Student: How can a nanobody grip a surface where leucines and aromatic rings lie among charged side chains? The target is a Pseudomonadota ADP-ribosyl-(dinitrogen reductase) hydrolase, possibly one domain of it.

Target: MAIIISPGIAKKLAEKHGVRPEEVGQCFANRTGKYLLDTRAKHLTNPITRWFISETDQGRKLKVAFIPEGGDTFIRSAFEPDTNEISIYSKYGT

Starting nanobody, numbered sequentially: QVQLQESGGGLVQAGGSLRLSCAASGSIDSSSGMGWYRQAPGKQREFVAISVLGLTSYAGSVKGRFTISRDNAKNTVYLQMNSLEPEDTAVYYCNVMQDDTDYWGQGTQVTVSA

In silico complex, binder last:
């Protein structure tokens, strides 16, 4: 069971969001809430993308999106959530 | 563990209708997805429809023709399939997405003849 961040995703996380691979791993380790499903029309894939909000070891709040496949976790994105995303997660993911 | 039992598949002429049902055992909450995928011979399994948090979403190819509904008291999801086309022929799989785990039924064959 591994967290997989492709080189292309890692580059986008760093350049677009300033997110390091270590921070993603910390978010999984620190998670206290549920995984939610991303049901937006453009994200209805097989399997459907999951997402959650958690904190890094330094307290940075991140929304992490991933696809579970074959017992592994393939990262799709990670970035600081806006207030609407935090509210949705608080209501449905906790 | 979640176990799934599909029913309602069969043979139907183009333009016809079928209603699929899937009952789930175990505890299913509203944040879990209940839905349908399908797999035609020689093709990869593709998304059809999902019900989650009181909301529904559909693949573009079935939108307007298929309707998903969910009875939380019975832990059952339904797929009403109207205006069926030969291209809808596939094995239809019931699916529950709970946490990071996908649960699948054994599948039910839907065959749409020209």
């Amino acid at each position: 069971m591994a967290i997989i961040i492709s080189p292309g995703i890692a580059k986008k996380l760093a350049e677009k969001h300033g997110v390091r691979p270590e921070e993603v791993g910390q978010c999984f380790a620190n998670r206290t809430g549920k995984y939610l499903l991303d049901t937006r029309a453009k994200h209805l894939t097989n399997p459907i993308t999951r997402w959650f909000i958690s904190e890094t070891d330094q307290g940075r709040k991140l929304k992490v999106a991933f696809i579970p496949e074959g017992g592994d976790t393939f990262i799709r994105s990670a970035f600081e959530p806006d207030t609407n995303e935090i509210s949705i997660y608080s209501k449905y993911g906790t | 563990q979640v176990q799934l039992q599909e029913s309602g598949g069969g043979l139907v002429q183009a333009g016809g209708s079928l209603r699929l049902s899937c009952a789930a055992s175990g505890s299913i909450d509203s944040s879990s997805g209940m839905g349908w995928y399908r797999q035609a011979p020689g093709k990869q399994r593709e998304f059809v429809a999902i019900s989650v948090l009181g909301l529904t979403s559909y693949a573009g190819s079935v939108k307007g023709r298929f309707t998903i509904s969910r009875d939380n008291a019975k832990n059952t999801v339904y797929l009403q399939m109207n205006s069926l086309e030969p291209e809808d022929t596939a094995v239809y799989y019931c699916n529950v997405m709970q946490d990071d785990t996908d649960y699948w039924g054994q599948g039910t064959q839907v065959t749409v003849s020209a």

Tutor: It has to cover greasy patches while giving buried polar groups partners. Structures and outcomes here are computed, not measured, with each effect coming from a comparison of predicted interfaces.

Student: In the first round, is I50Y/D100Y a good or bad idea for binding?

Tutor: Bad; predicted binding drops. The binder's Ile50, in CDR2, rests on target Thr39 and Ile48, and its Asp100, in CDR3, on target Tyr35. The variant has no reliable placement. Either ring might crowd the interface.

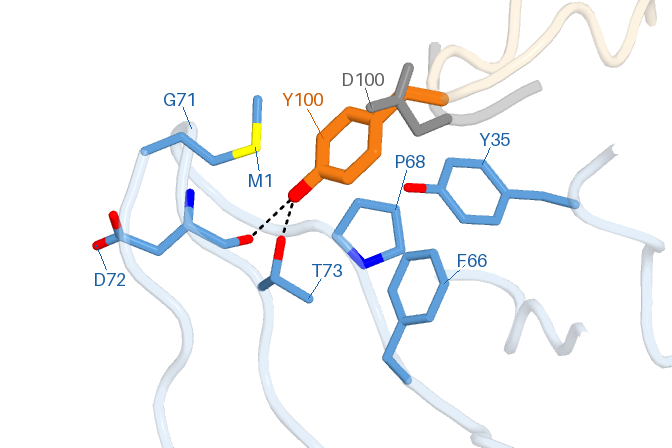
D100Y near target Tyr35, Phe66 and Pro68, with the old side chain gray, the new orange and target residues blue. Dashes in these pictures mark polar contacts in a single prediction; the discussion ignores those that don't recur across predictions.

Student: Is S57T/Y58T better, worse or the same?

Tutor: Better in the prediction, so it becomes the working design. In CDR2, Thr57 keeps serine's hydrogen bond to the target's Thr39 backbone and adds contact with Leu44, plausibly through its methyl. Position 58 loses a faint touch on that leucine. This round cannot divide the credit.

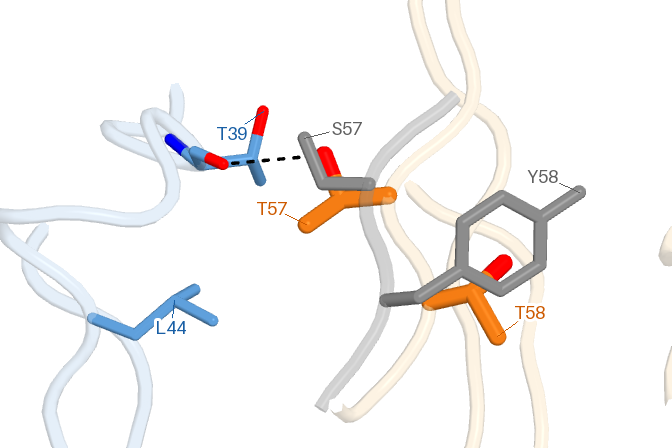
S57T/Y58T beside target Thr39 and Leu44.

Student: Does G33A/D99G bind more tightly than the working design?

Tutor: No, it is predicted to bind far less tightly. Binder Gly33, in CDR1, grazes target Leu37, while Asp99, in CDR3, brushes target Arg31, Tyr35 and Arg50. With no dependable pose afterward, the contacts cannot say why.

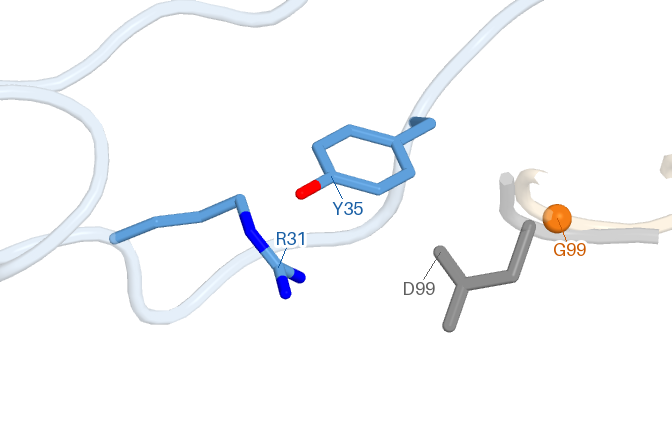
D99G near target Arg31 and Tyr35.

Student: Is S31D/G54R a good idea?

Tutor: A bad one: computed binding falls sharply, and the placement is uncertain. Binder Ser31 lightly touches target Lys34, Leu36 and Tyr92, while Gly54 has no stable contact. A charge beside the leucine and ring could be costly, as could arginine's bulk in CDR2.

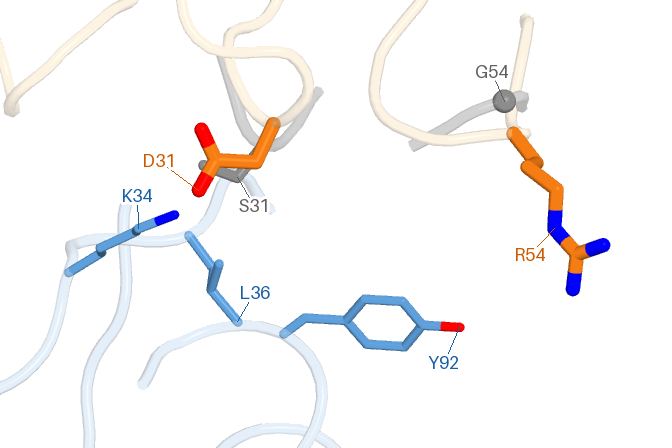
S31D/G54R laid onto the earlier design's pose, near target Lys34, Leu36 and Tyr92.

Student: How does D29S/T58Y compare?

Tutor: About the same in the model, and we keep neither replacement. Binder Asp29, in CDR1, gives up its salt bridge to target Lys34, and position 58 makes no lasting contact either way. The bridge may be worth little, perhaps because water competes for it.

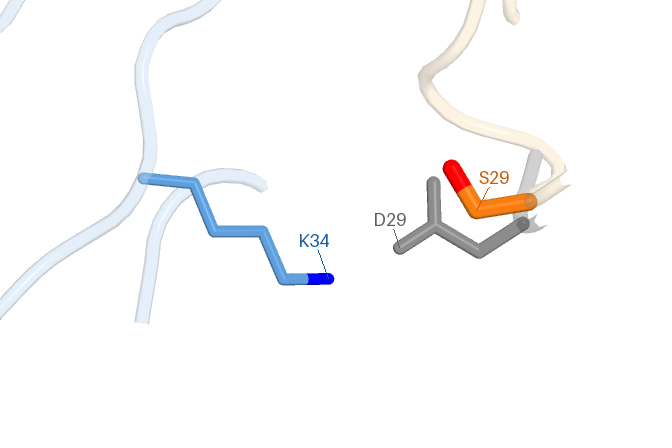
D29S beside target Lys34.

Student: Does S31V tighten binding?

Tutor: Yes, by prediction, and it joins the working design. Where serine only skims the target, valine packs against Leu36 and Tyr92. Its branched hydrocarbon probably suits these surfaces better than a hydroxyl does.

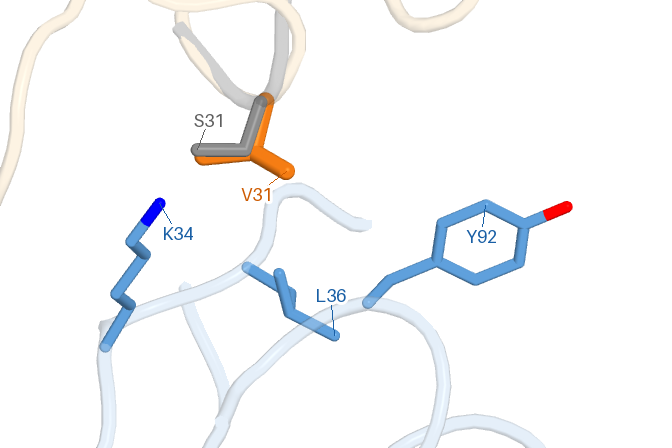
S31V with target Lys34, Leu36 and Tyr92.

Student: Good or bad idea, L53F/M97D?

Tutor: Bad; expected affinity plunges, and no convincing pose emerges. Binder Leu53, in CDR2, leans on target Tyr92, and Met97, in CDR3, on target Leu37, Ile48 and Arg50. Aspartate may bury a charge against hydrocarbon, or phenylalanine may not fit.

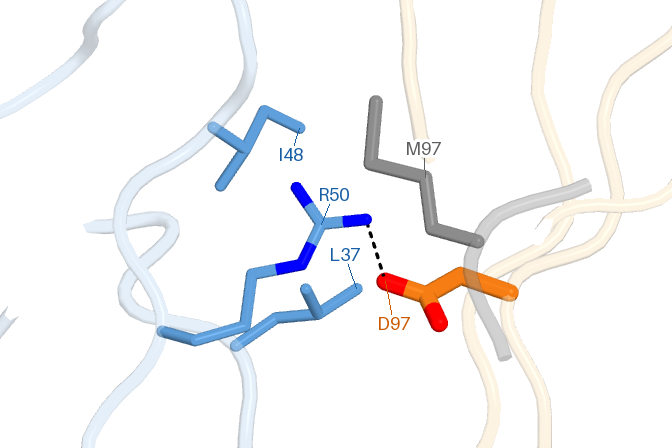
M97D among target Leu37, Ile48 and Arg50.

Student: Is M97R alone better or worse?

Tutor: Far worse in the prediction, again without a trustworthy placement. Methionine's neutral chain gives way to a positive charge near the target's Leu37, Ile48 and positive Arg50. Together with the aspartate result, that suggests this spot dislikes charge.

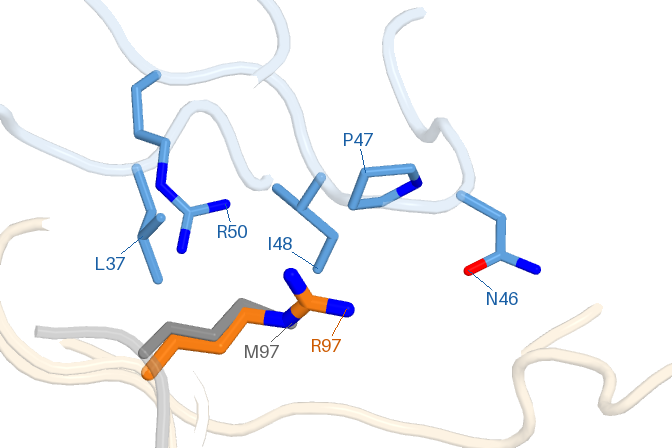
M97R near target Leu37, Ile48 and Arg50.

Student: Does D99G by itself bind more tightly?

Tutor: Yes, modelled binding is tighter, so we carry it forward. The backbone hydrogen bond to target Arg50 survives, and binder Asp100 gains contact with target Pro68. Glycine may let CDR3 settle more comfortably. This casts suspicion on G33A in the earlier pair, though the background has changed.

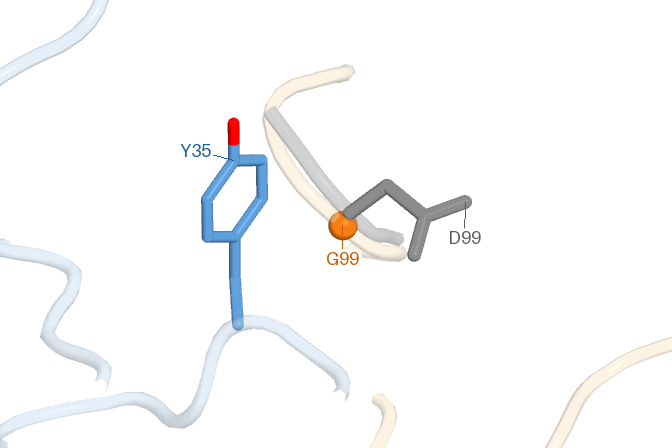
D99G beside target Tyr35.

Student: Is D29P a good idea?

Tutor: No, predicted binding weakens. Binder Asp29 only grazes target Lys34 in this design, and proline makes no steady contact. Binder Val31 also loses target Leu36, so proline's rigid ring may be reshaping CDR1.

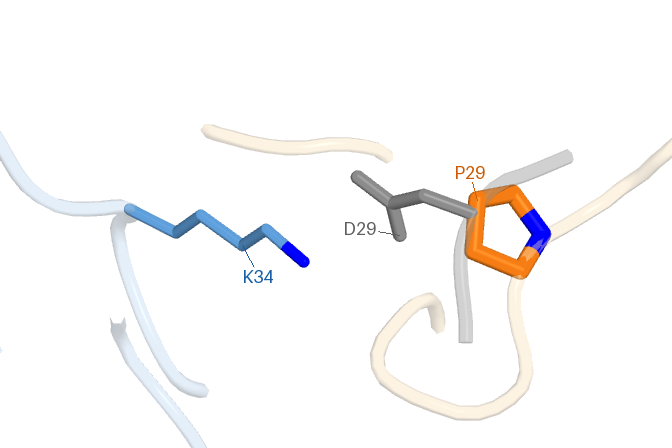
D29P near target Lys34.

Student: Is G99W better, worse or the same?

Tutor: Worse, as computed. Tryptophan keeps the backbone bond to target Arg50 and lies against Lys34 and Tyr35, while binder Thr101 gains its own backbone bond to Arg50. But binder Val31 loses target Tyr92. The bulky ring may shift the nanobody, trading away more useful packing.

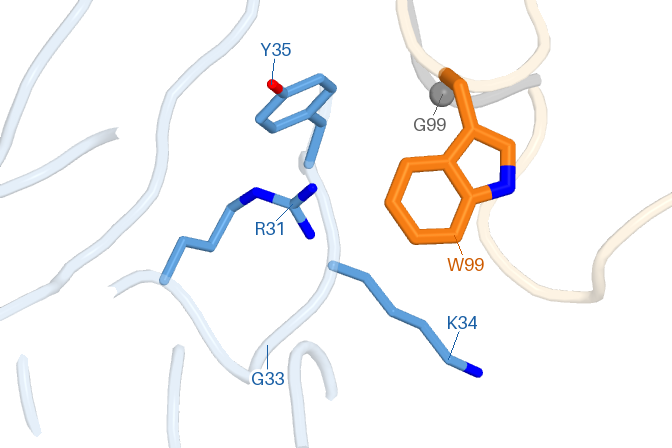
G99W with target Arg31, Gly33, Lys34 and Tyr35.

Student: Does G99S/D102V hold the target more tightly?

Tutor: No, far less tightly by prediction. Binder Ser99 bonds to the backbone of target Tyr35 in place of the link to Arg50, and Val102 cannot make aspartate's salt bridge with that arginine. Binder Met97 also loses Arg50, and Asp100 loses target Phe66 and Pro68. The missing bridge is a likely cause, but it isn't isolated.

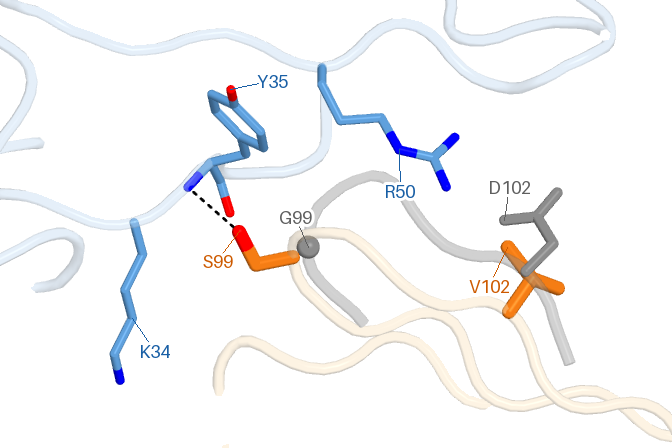
G99S/D102V near target Lys34, Tyr35 and Arg50.

Student: Good idea or bad, D100I?

Tutor: Neither. Predicted binding holds steady, and Asp100 stays. Both side chains sit against target Tyr35, Phe66 and Pro68, so this position apparently doesn't need its charge or gain from isoleucine's greasiness.

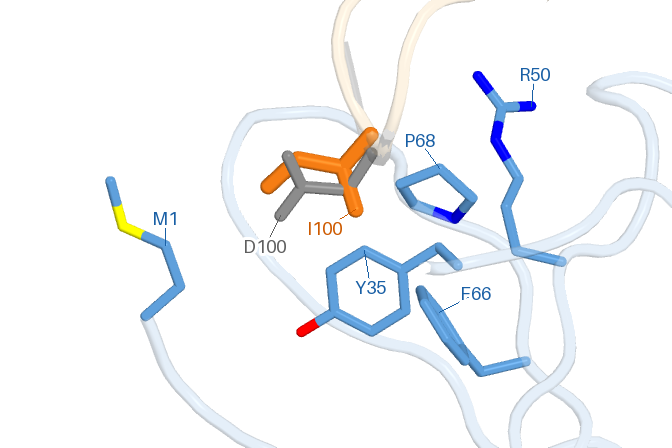
D100I with target Tyr35, Phe66 and Pro68.

Student: Is going back with T57S better or worse?

Tutor: Worse in the model. Serine keeps the hydrogen bond to the target's Thr39 backbone but loses the packing on Ala41 and Leu44. This isolates the value of threonine's methyl group.

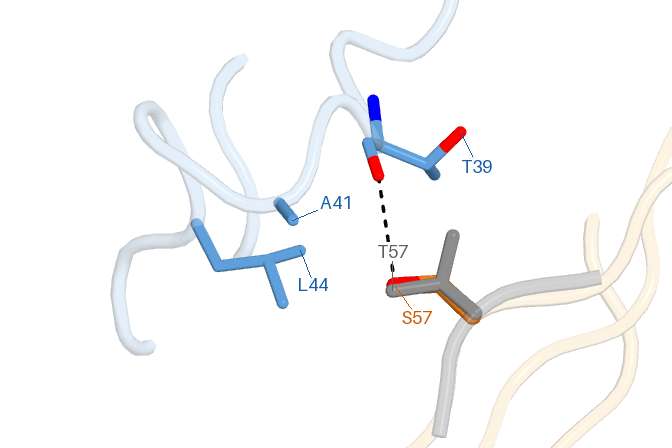
T57S beside target Thr39, Ala41 and Leu44.

Student: Does G33A/T101E bind more tightly?

Tutor: No, it is expected to bind much more weakly. Binder Ala33 grazes target Leu37 just as glycine does, and Glu101, in CDR3, turns a faint touch on target Arg50 into a backbone hydrogen bond. The contacts don't explain the loss. Both variants with Ala33 fare badly, hinting that glycine is needed for space or backbone shape.

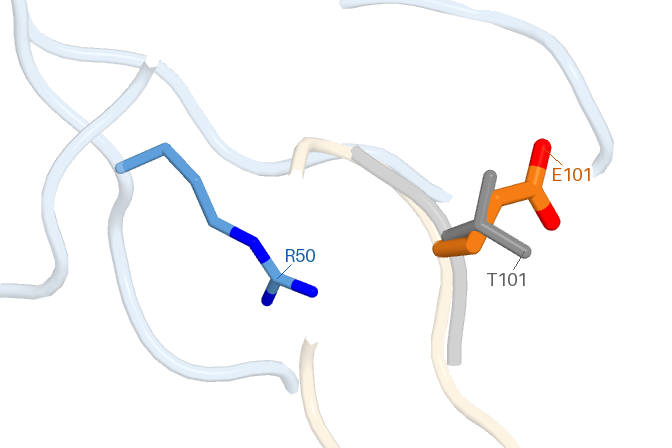
T101E beside target Arg50.

Student: Is M97N/T101V a good idea?

Tutor: Yes, predicted affinity rises, and both replacements are kept. Binder Asn97 retains target Leu37 but lets go of Ile48 and Arg50, and Asp100 loses target Pro68. Val101 gains a backbone bond to Arg50. Valine favors extended backbones and may steady that bond, though Trp99 and Glu101 variants also form it without improving. Neither replacement can claim the gain alone.

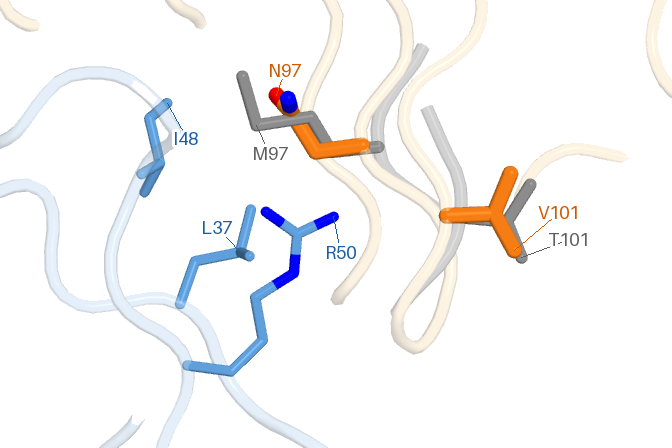
M97N/T101V with target Leu37, Ile48 and Arg50.

Student: Which design comes out best overall?

Tutor: The one carrying S31V/S57T/Y58T/M97N/D99G/T101V. It is predicted to bind far better than the start, with a confidently modelled interface.

Its sequence: QVQLQESGGGLVQAGGSLRLSCAASGSIDSVSGMGWYRQAPGKQREFVAISVLGLTTTAGSVKGRFTISRDNAKNTVYLQMNSLEPEDTAVYYCNVNQGDVDYWGQGTQVTVSA

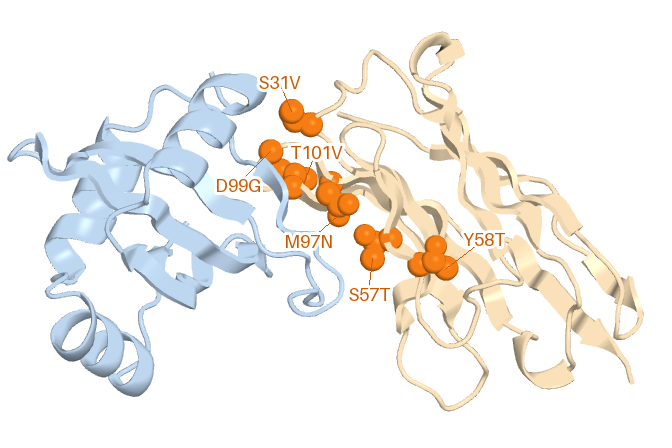
The final complex, target pale blue and binder pale orange, with side chains that differ from the start as orange spheres.

Student: So what does this target want from a binder?

Tutor: The predictions favor compact side chains that pack without crowding. Binder position 31 suits valine against target Leu36 and Tyr92. Position 57 suits threonine, which both bonds to the target's Thr39 backbone and packs nearby. Binder Phe47, Ile50, Val52 and Leu53 supply further hydrophobic cover over target Leu44, Thr39 and Tyr92.

In CDR3, they favor a neutral residue at 97 against target Leu37, glycine at 99, and a hold on target Arg50 through the backbones of 99 and 101 and the carboxylate of Asp102. Position 100 accepts aspartate or isoleucine, and Asp29's salt bridge looks dispensable.

They disfavor arginine at 97, tryptophan at 99 and proline at 29. On the weaker evidence of paired replacements, they also argue against aspartate at 31 or 97, enlarging Gly33 and removing the charge at 102.